Engineer: The target is an FkbM family methyltransferase from an Actinomycetes bacterium: MHRLPPALAAAATPRILELLGDGPGRVLELGFAGIHARPLELAGWEVVVVEPDPVRVEQARQRGAQVVDRPEDRFDAVVAPAGAGLEGIEAARAIIVARDGSVHERR

The starting nanobody, numbered sequentially like the target, is: QVQLQESGGGLVQAGGSLRLSCAASGNTSNLYVMGWYRQAPGKEREFVAAINHKGGTKYADSVKGRFTISRDNAKNTVYLQMNSLKPEDTAVYYCASRTYGYWGQGTQVTVSS

Analyst: All structures and effects here come from computational predictions, not measurements.

Engineer: What does Val33→Tyr/Arg98→His do to the nanobody?

Analyst: Computed binding goes down sharply, with no reliable placement. Val33 in CDR1 rests against target Gly44, Trp45 and Glu46, while Arg98 in CDR3 forms a salt bridge with target Asp73. Tyrosine may crowd the first site, and mostly neutral histidine may lose the bridge. The starting design remains the template.

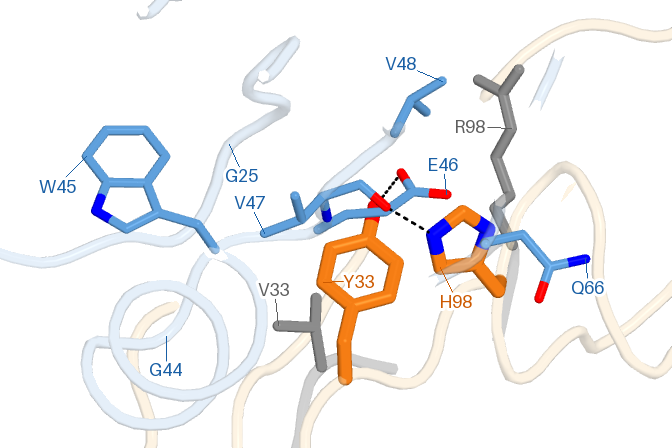
Val33→Tyr/Arg98→His near target Gly44, Trp45 and Glu46, with old side chains gray, new ones orange and target residues blue. The close-ups each come from a single predicted structure, whose polar contacts are dashed; the text counts only contacts that most of the models share.

Engineer: And Ser97→Asn?

Analyst: Computed binding goes up, making this the template. Either residue at this CDR3 position only grazes target Glu46, so the direct contact explains little. Binder Asn52 gains a hydrogen bond to the backbone of target Asp22, suggesting an indirect effect.

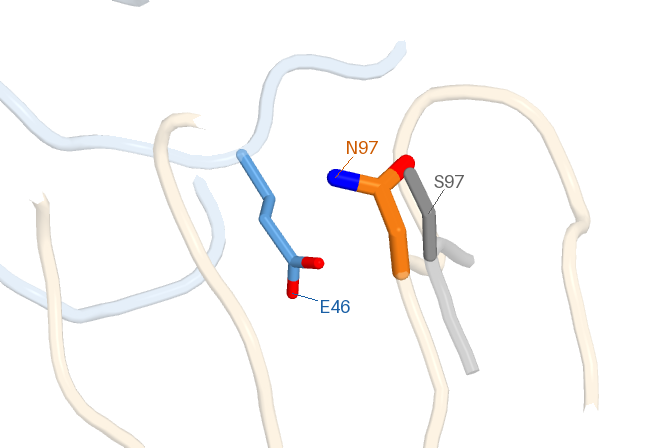
Ser97→Asn beside target Glu46.

Engineer: How about Gly56→Lys/Lys58→His in CDR2?

Analyst: Computed binding goes far down, and the template stays. Gly56 skims target Gly23 and Pro24, and Lys58 pairs with target Asp76. Histidine would probably weaken that salt bridge, but the variant's position is too uncertain to tell.

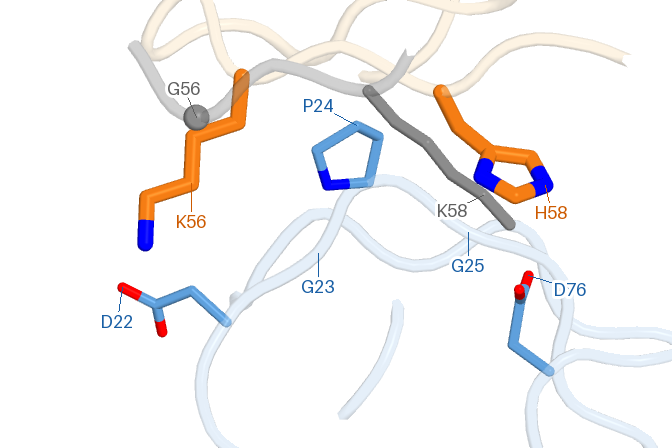
Gly56→Lys/Lys58→His near target Gly23, Pro24 and Asp76.

Engineer: What comes of Tyr32→Glu/Ala50→Asp?

Analyst: A large drop in computed binding rules it out. In the template, Tyr32 in CDR1 lies against target Glu41 and Leu42, and Ala50 in CDR2 against target Pro24. No dependable complex emerges, perhaps because carboxylates suit neither an acidic neighbor nor nonpolar surfaces.

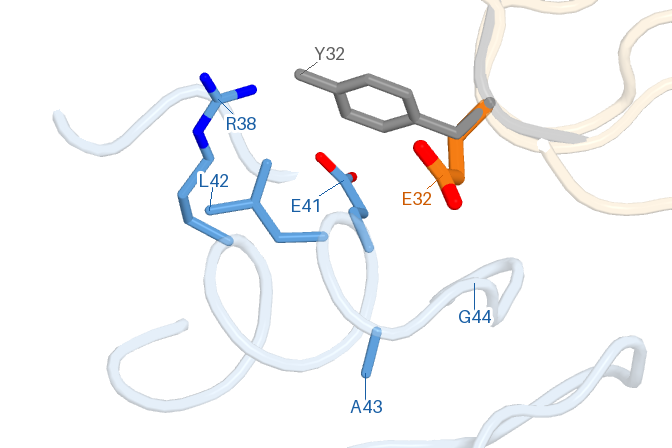
Tyr32→Glu, overlaid on the template's pose, near target Glu41 and Leu42.

Engineer: And Lys54→Tyr/Thr99→Asp?

Analyst: Again computed binding goes down steeply, so neither is kept. Lys54 in CDR2 forms a salt bridge with target Asp22, and Thr99 in CDR3 has a backbone hydrogen bond to target Gln66. Removing a positive charge and adding a negative one may both hurt on this acidic surface, though the new arrangement is unresolved.

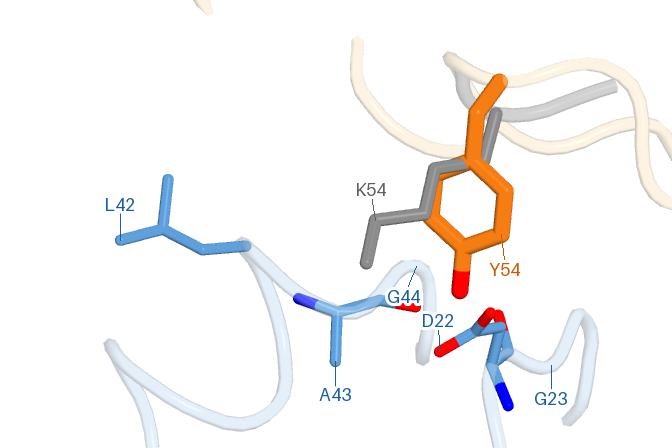
Lys54→Tyr, overlaid on the template's pose, near target Asp22 and Ala43.

Engineer: What about Tyr32→Ser/Asn52→Tyr?

Analyst: Computed binding falls a long way, leaving the template unchanged. Asn52 in CDR2 hydrogen-bonds to the backbone of target Asp22 and Gly44, which a bulky ring could hardly reproduce. Serine also offers target Leu42 less surface than Tyr32 does. With no credible pose, either could be responsible.

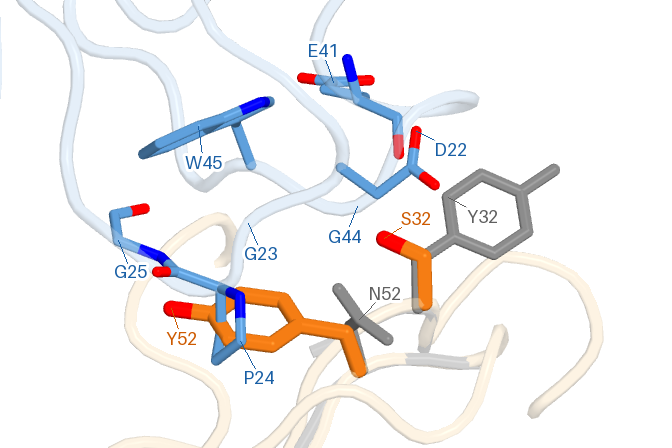
Tyr32→Ser/Asn52→Tyr, overlaid on the template's pose, near target Asp22, Glu41 and Gly44.

Engineer: What does Gly56→Asp do alone?

Analyst: It sends computed binding far down and is dropped. The glycine's light touch on target Gly23 and Pro24 gives way to an uncertain placement. Repulsion from nearby target Asp22 is a plausible cause.

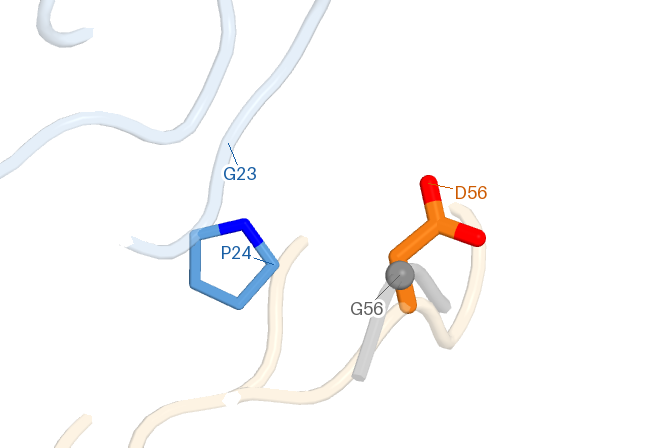
Gly56→Asp beside target Gly23 and Pro24.

Engineer: And His53→Arg/Lys54→Gln?

Analyst: Computed binding goes down heavily, so the template holds. His53 in CDR2 leans on target Leu42 and hydrogen-bonds to its backbone. Flexible arginine may fit there poorly, and glutamine cannot keep the salt bridge to target Asp22. The variant has no trustworthy pose to check this against.

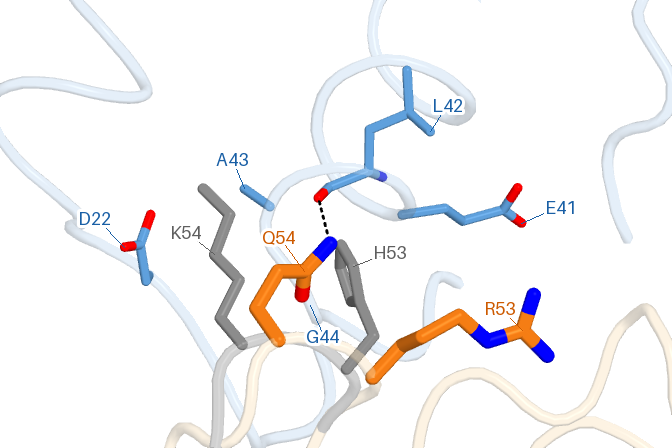
His53→Arg/Lys54→Gln near target Asp22 and Leu42.

Engineer: How does Tyr32→Leu/Lys58→Tyr fare?

Analyst: Computed binding is much lower, and the pair is set aside. Leucine could in principle take over the contact with target Glu41 and Leu42, whereas tyrosine gives up the charge pairing with target Asp76. The prediction settles on no clear complex.

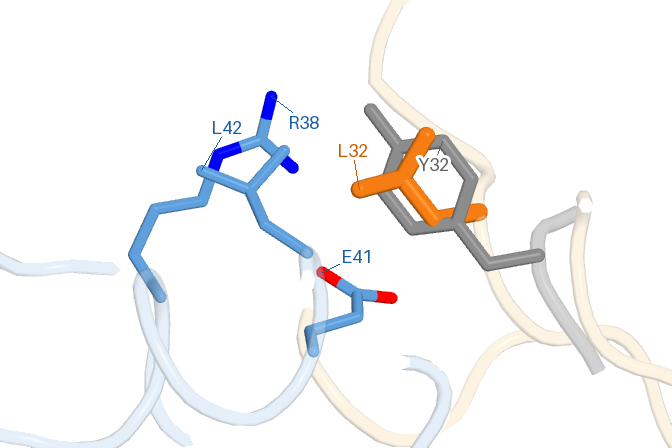
Tyr32→Leu near target Arg38, Glu41 and Leu42.

Engineer: And Tyr32→Leu/Gly56→Lys?

Analyst: Computed binding goes up, and both enter the template. Leu32 keeps the contact with target Glu41 and Leu42. Lys56 brushes target Asp22, Gly23 and Pro24, bringing positive charge near an acid, while binder Lys58 now also rests on Pro24. The credit cannot be divided. Each replacement appears earlier beside a change at binder position 58, which suggests that histidine and tyrosine there contribute to those losses.

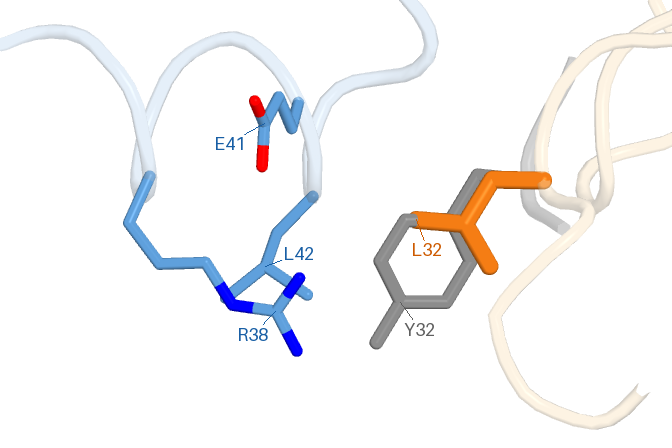
Tyr32→Leu beside target Arg38, Glu41 and Leu42.

Engineer: What happens with Lys58→Asn/Tyr100→Arg?

Analyst: This step raises computed binding and becomes the template. Asn58 stays against target Pro24 without the Asp76 salt bridge, so that bridge is dispensable here. In CDR3, Tyr100 only skims target Gln66, whereas Arg100 lies against target Gly64, despite the like charge of target Arg38 nearby.

The binder also seems to shift. Its framework Tyr37 gains hydrogen bonds to target Arg26 and Glu46, and Phe47 meets Arg26. Binder Ala50 and Asn52 leave Pro24, and Asn52 loses its bond to Asp22. The framework contacts may explain the gain, but neither replacement is isolated.

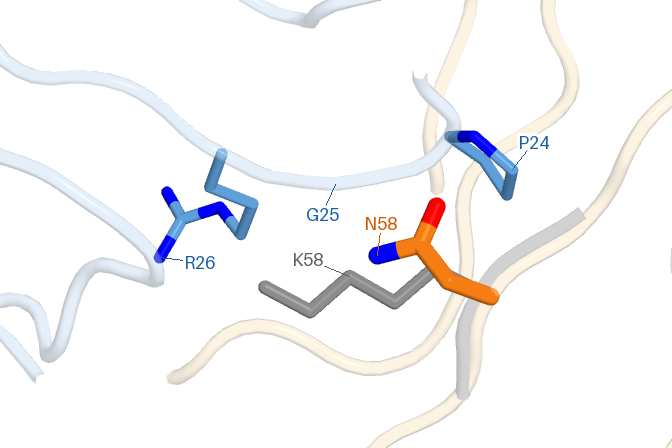
Lys58→Asn, with the old binder overlaid on the new pose, near target Pro24 and Arg26.

Engineer: And Gly101→Ser?

Analyst: Computed binding drops steeply, so glycine stays. It has only a glancing contact with target Gln66, which does not explain why the variant cannot be placed reliably. CDR3 may need glycine's backbone freedom or small size here.

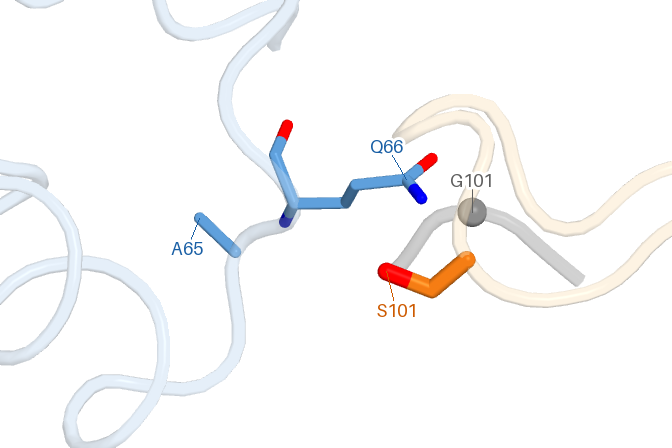
Gly101→Ser, overlaid on the template's pose, near target Ala65 and Gln66.

Engineer: What about Leu32→Tyr/Asn58→Gly?

Analyst: Down goes computed binding, by a wide margin, and the template is retained. Leu32 now nestles against target Arg38, Glu41 and Leu42, and Asn58 against target Pro24. Tyrosine, tolerated earlier, may fit the shifted interface less well, or glycine may leave Pro24 uncovered. The pose is too doubtful to say.

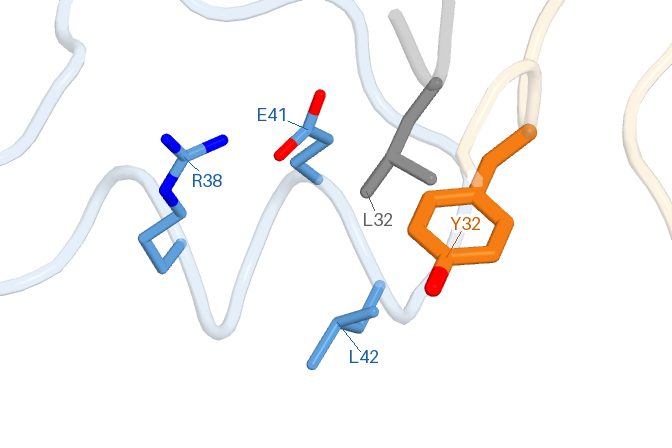
Leu32→Tyr near target Arg38, Glu41 and Leu42.

Engineer: And His53→Phe/Asn58→Lys?

Analyst: Computed binding goes down greatly, so neither carries forward. Phe53 touches target Leu42 and Gly44 but cannot make histidine's hydrogen bond to the Leu42 backbone. Lys58 restores the bridge to target Asp76, and binder Ala50 and Asn52 return to target Pro24. However, binder Tyr37 loses its hydrogen bonds and Leu32 leaves Leu42. The binder appears to slip toward its earlier arrangement, and the recovered contacts do not compensate.

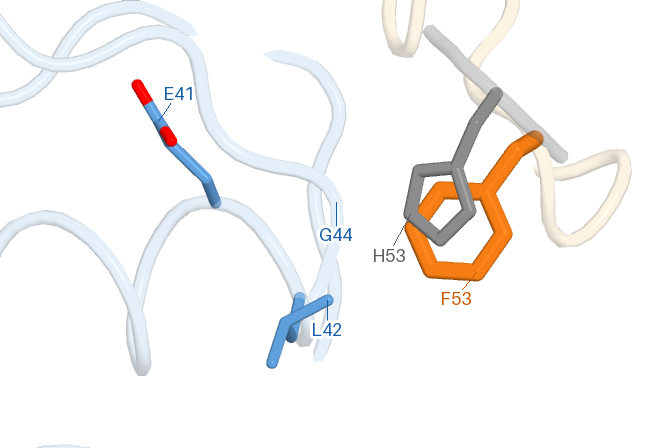
His53→Phe beside target Leu42 and Gly44.

Engineer: What does Thr99→Ile do?

Analyst: It lowers computed binding sharply and is discarded. Thr99 now sits among target Glu41, Val47 and Ala65, with its hydroxyl bonded to the Val47 backbone and its own backbone bonded to that of target Gln66. Isoleucine is larger and lacks the hydroxyl, which probably explains why no stable placement is predicted.

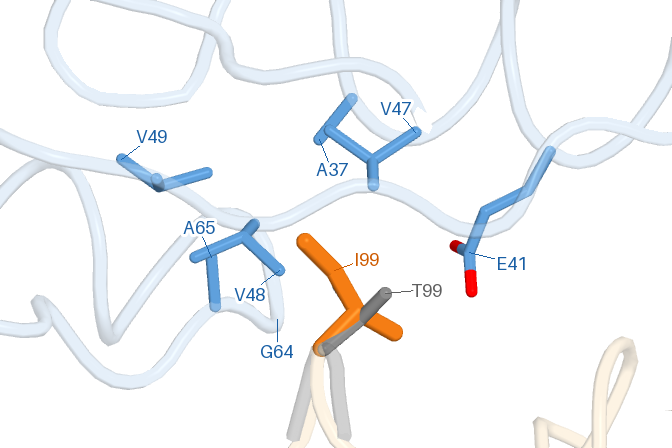
Thr99→Ile, overlaid on the template's pose, near target Glu41, Val47 and Ala65.

Engineer: And Asn30→His/Thr99→Ser?

Analyst: Computed binding goes down, though less drastically, and the template stands. Ser99 keeps the bonds to target Val47 and Gln66 and adds one to target Glu41, but loses threonine's snug packing. In CDR1, Asn30 hydrogen-bonds to target Arg38, which His30 merely grazes. Either loss could matter.

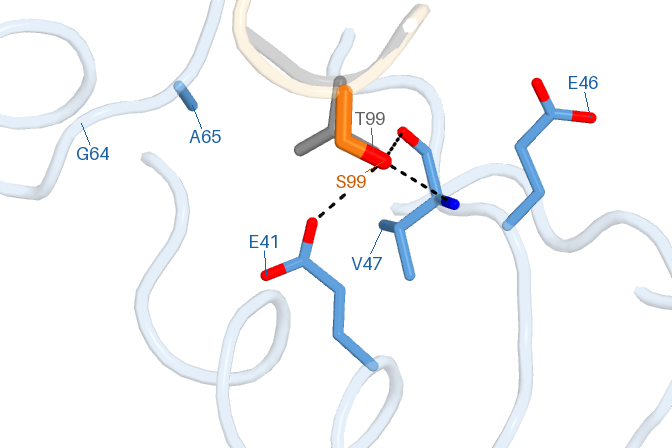
Thr99→Ser near target Glu41, Val47 and Ala65.

Engineer: How about Lys56→Trp?

Analyst: Computed binding falls far, so lysine stays. Lys56 rests on target Pro24, and tryptophan spreads over Asp22 and Gly23 as well. Yet binder Thr99 loses its packing against target Val47 and Ala65. The large ring may buy local contact by displacing CDR3.

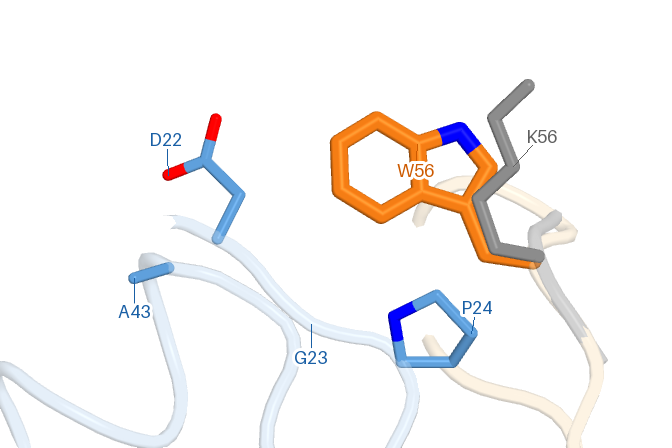
Lys56→Trp beside target Asp22, Gly23 and Pro24.

Engineer: Which design is best overall?

Analyst: The template carrying Tyr32→Leu/Gly56→Lys/Lys58→Asn/Ser97→Asn/Tyr100→Arg. Its computed binding is far above the start's, and its interface is confidently predicted: QVQLQESGGGLVQAGGSLRLSCAASGNTSNLLVMGWYRQAPGKEREFVAAINHKGKTNYADSVKGRFTISRDNAKNTVYLQMNSLKPEDTAVYYCANRTRGYWGQGTQVTVSS

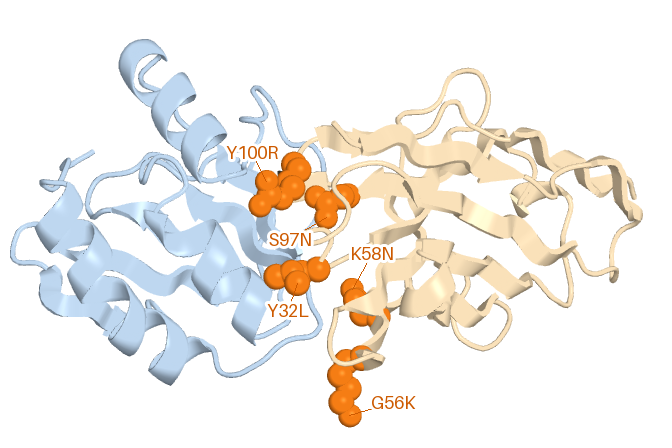
The whole final complex, with the target pale blue, the binder pale orange and side chains differing from the start as orange spheres.

Engineer: What does this target want from a binder?

Analyst: The predictions favor small polar side chains that reach exposed target backbone: Thr99 at Val47 and Asn52 at Gly44, joined by the ring of His53 at Leu42. Nonpolar Leu32 and polar Asn30 suit the target helix around Arg38 to Leu42. Framework Tyr37 supplies hydrogen bonds to target Arg26 and Glu46, supported by Phe47 and Val33, while Arg98 pairs with target Asp73. Lys56 and Asn58 cover target Pro24, and Arg100 meets target Gly64. Much of this rests on paired replacements, so individual contributions are uncertain.

Single replacements favor Asn97 over serine, and argue against aspartate or tryptophan at binder position 56, isoleucine at 99 and serine at 101. Added acids lower computed binding wherever they are tried, and extra local contact is not favored when it disturbs Thr99 or Tyr37.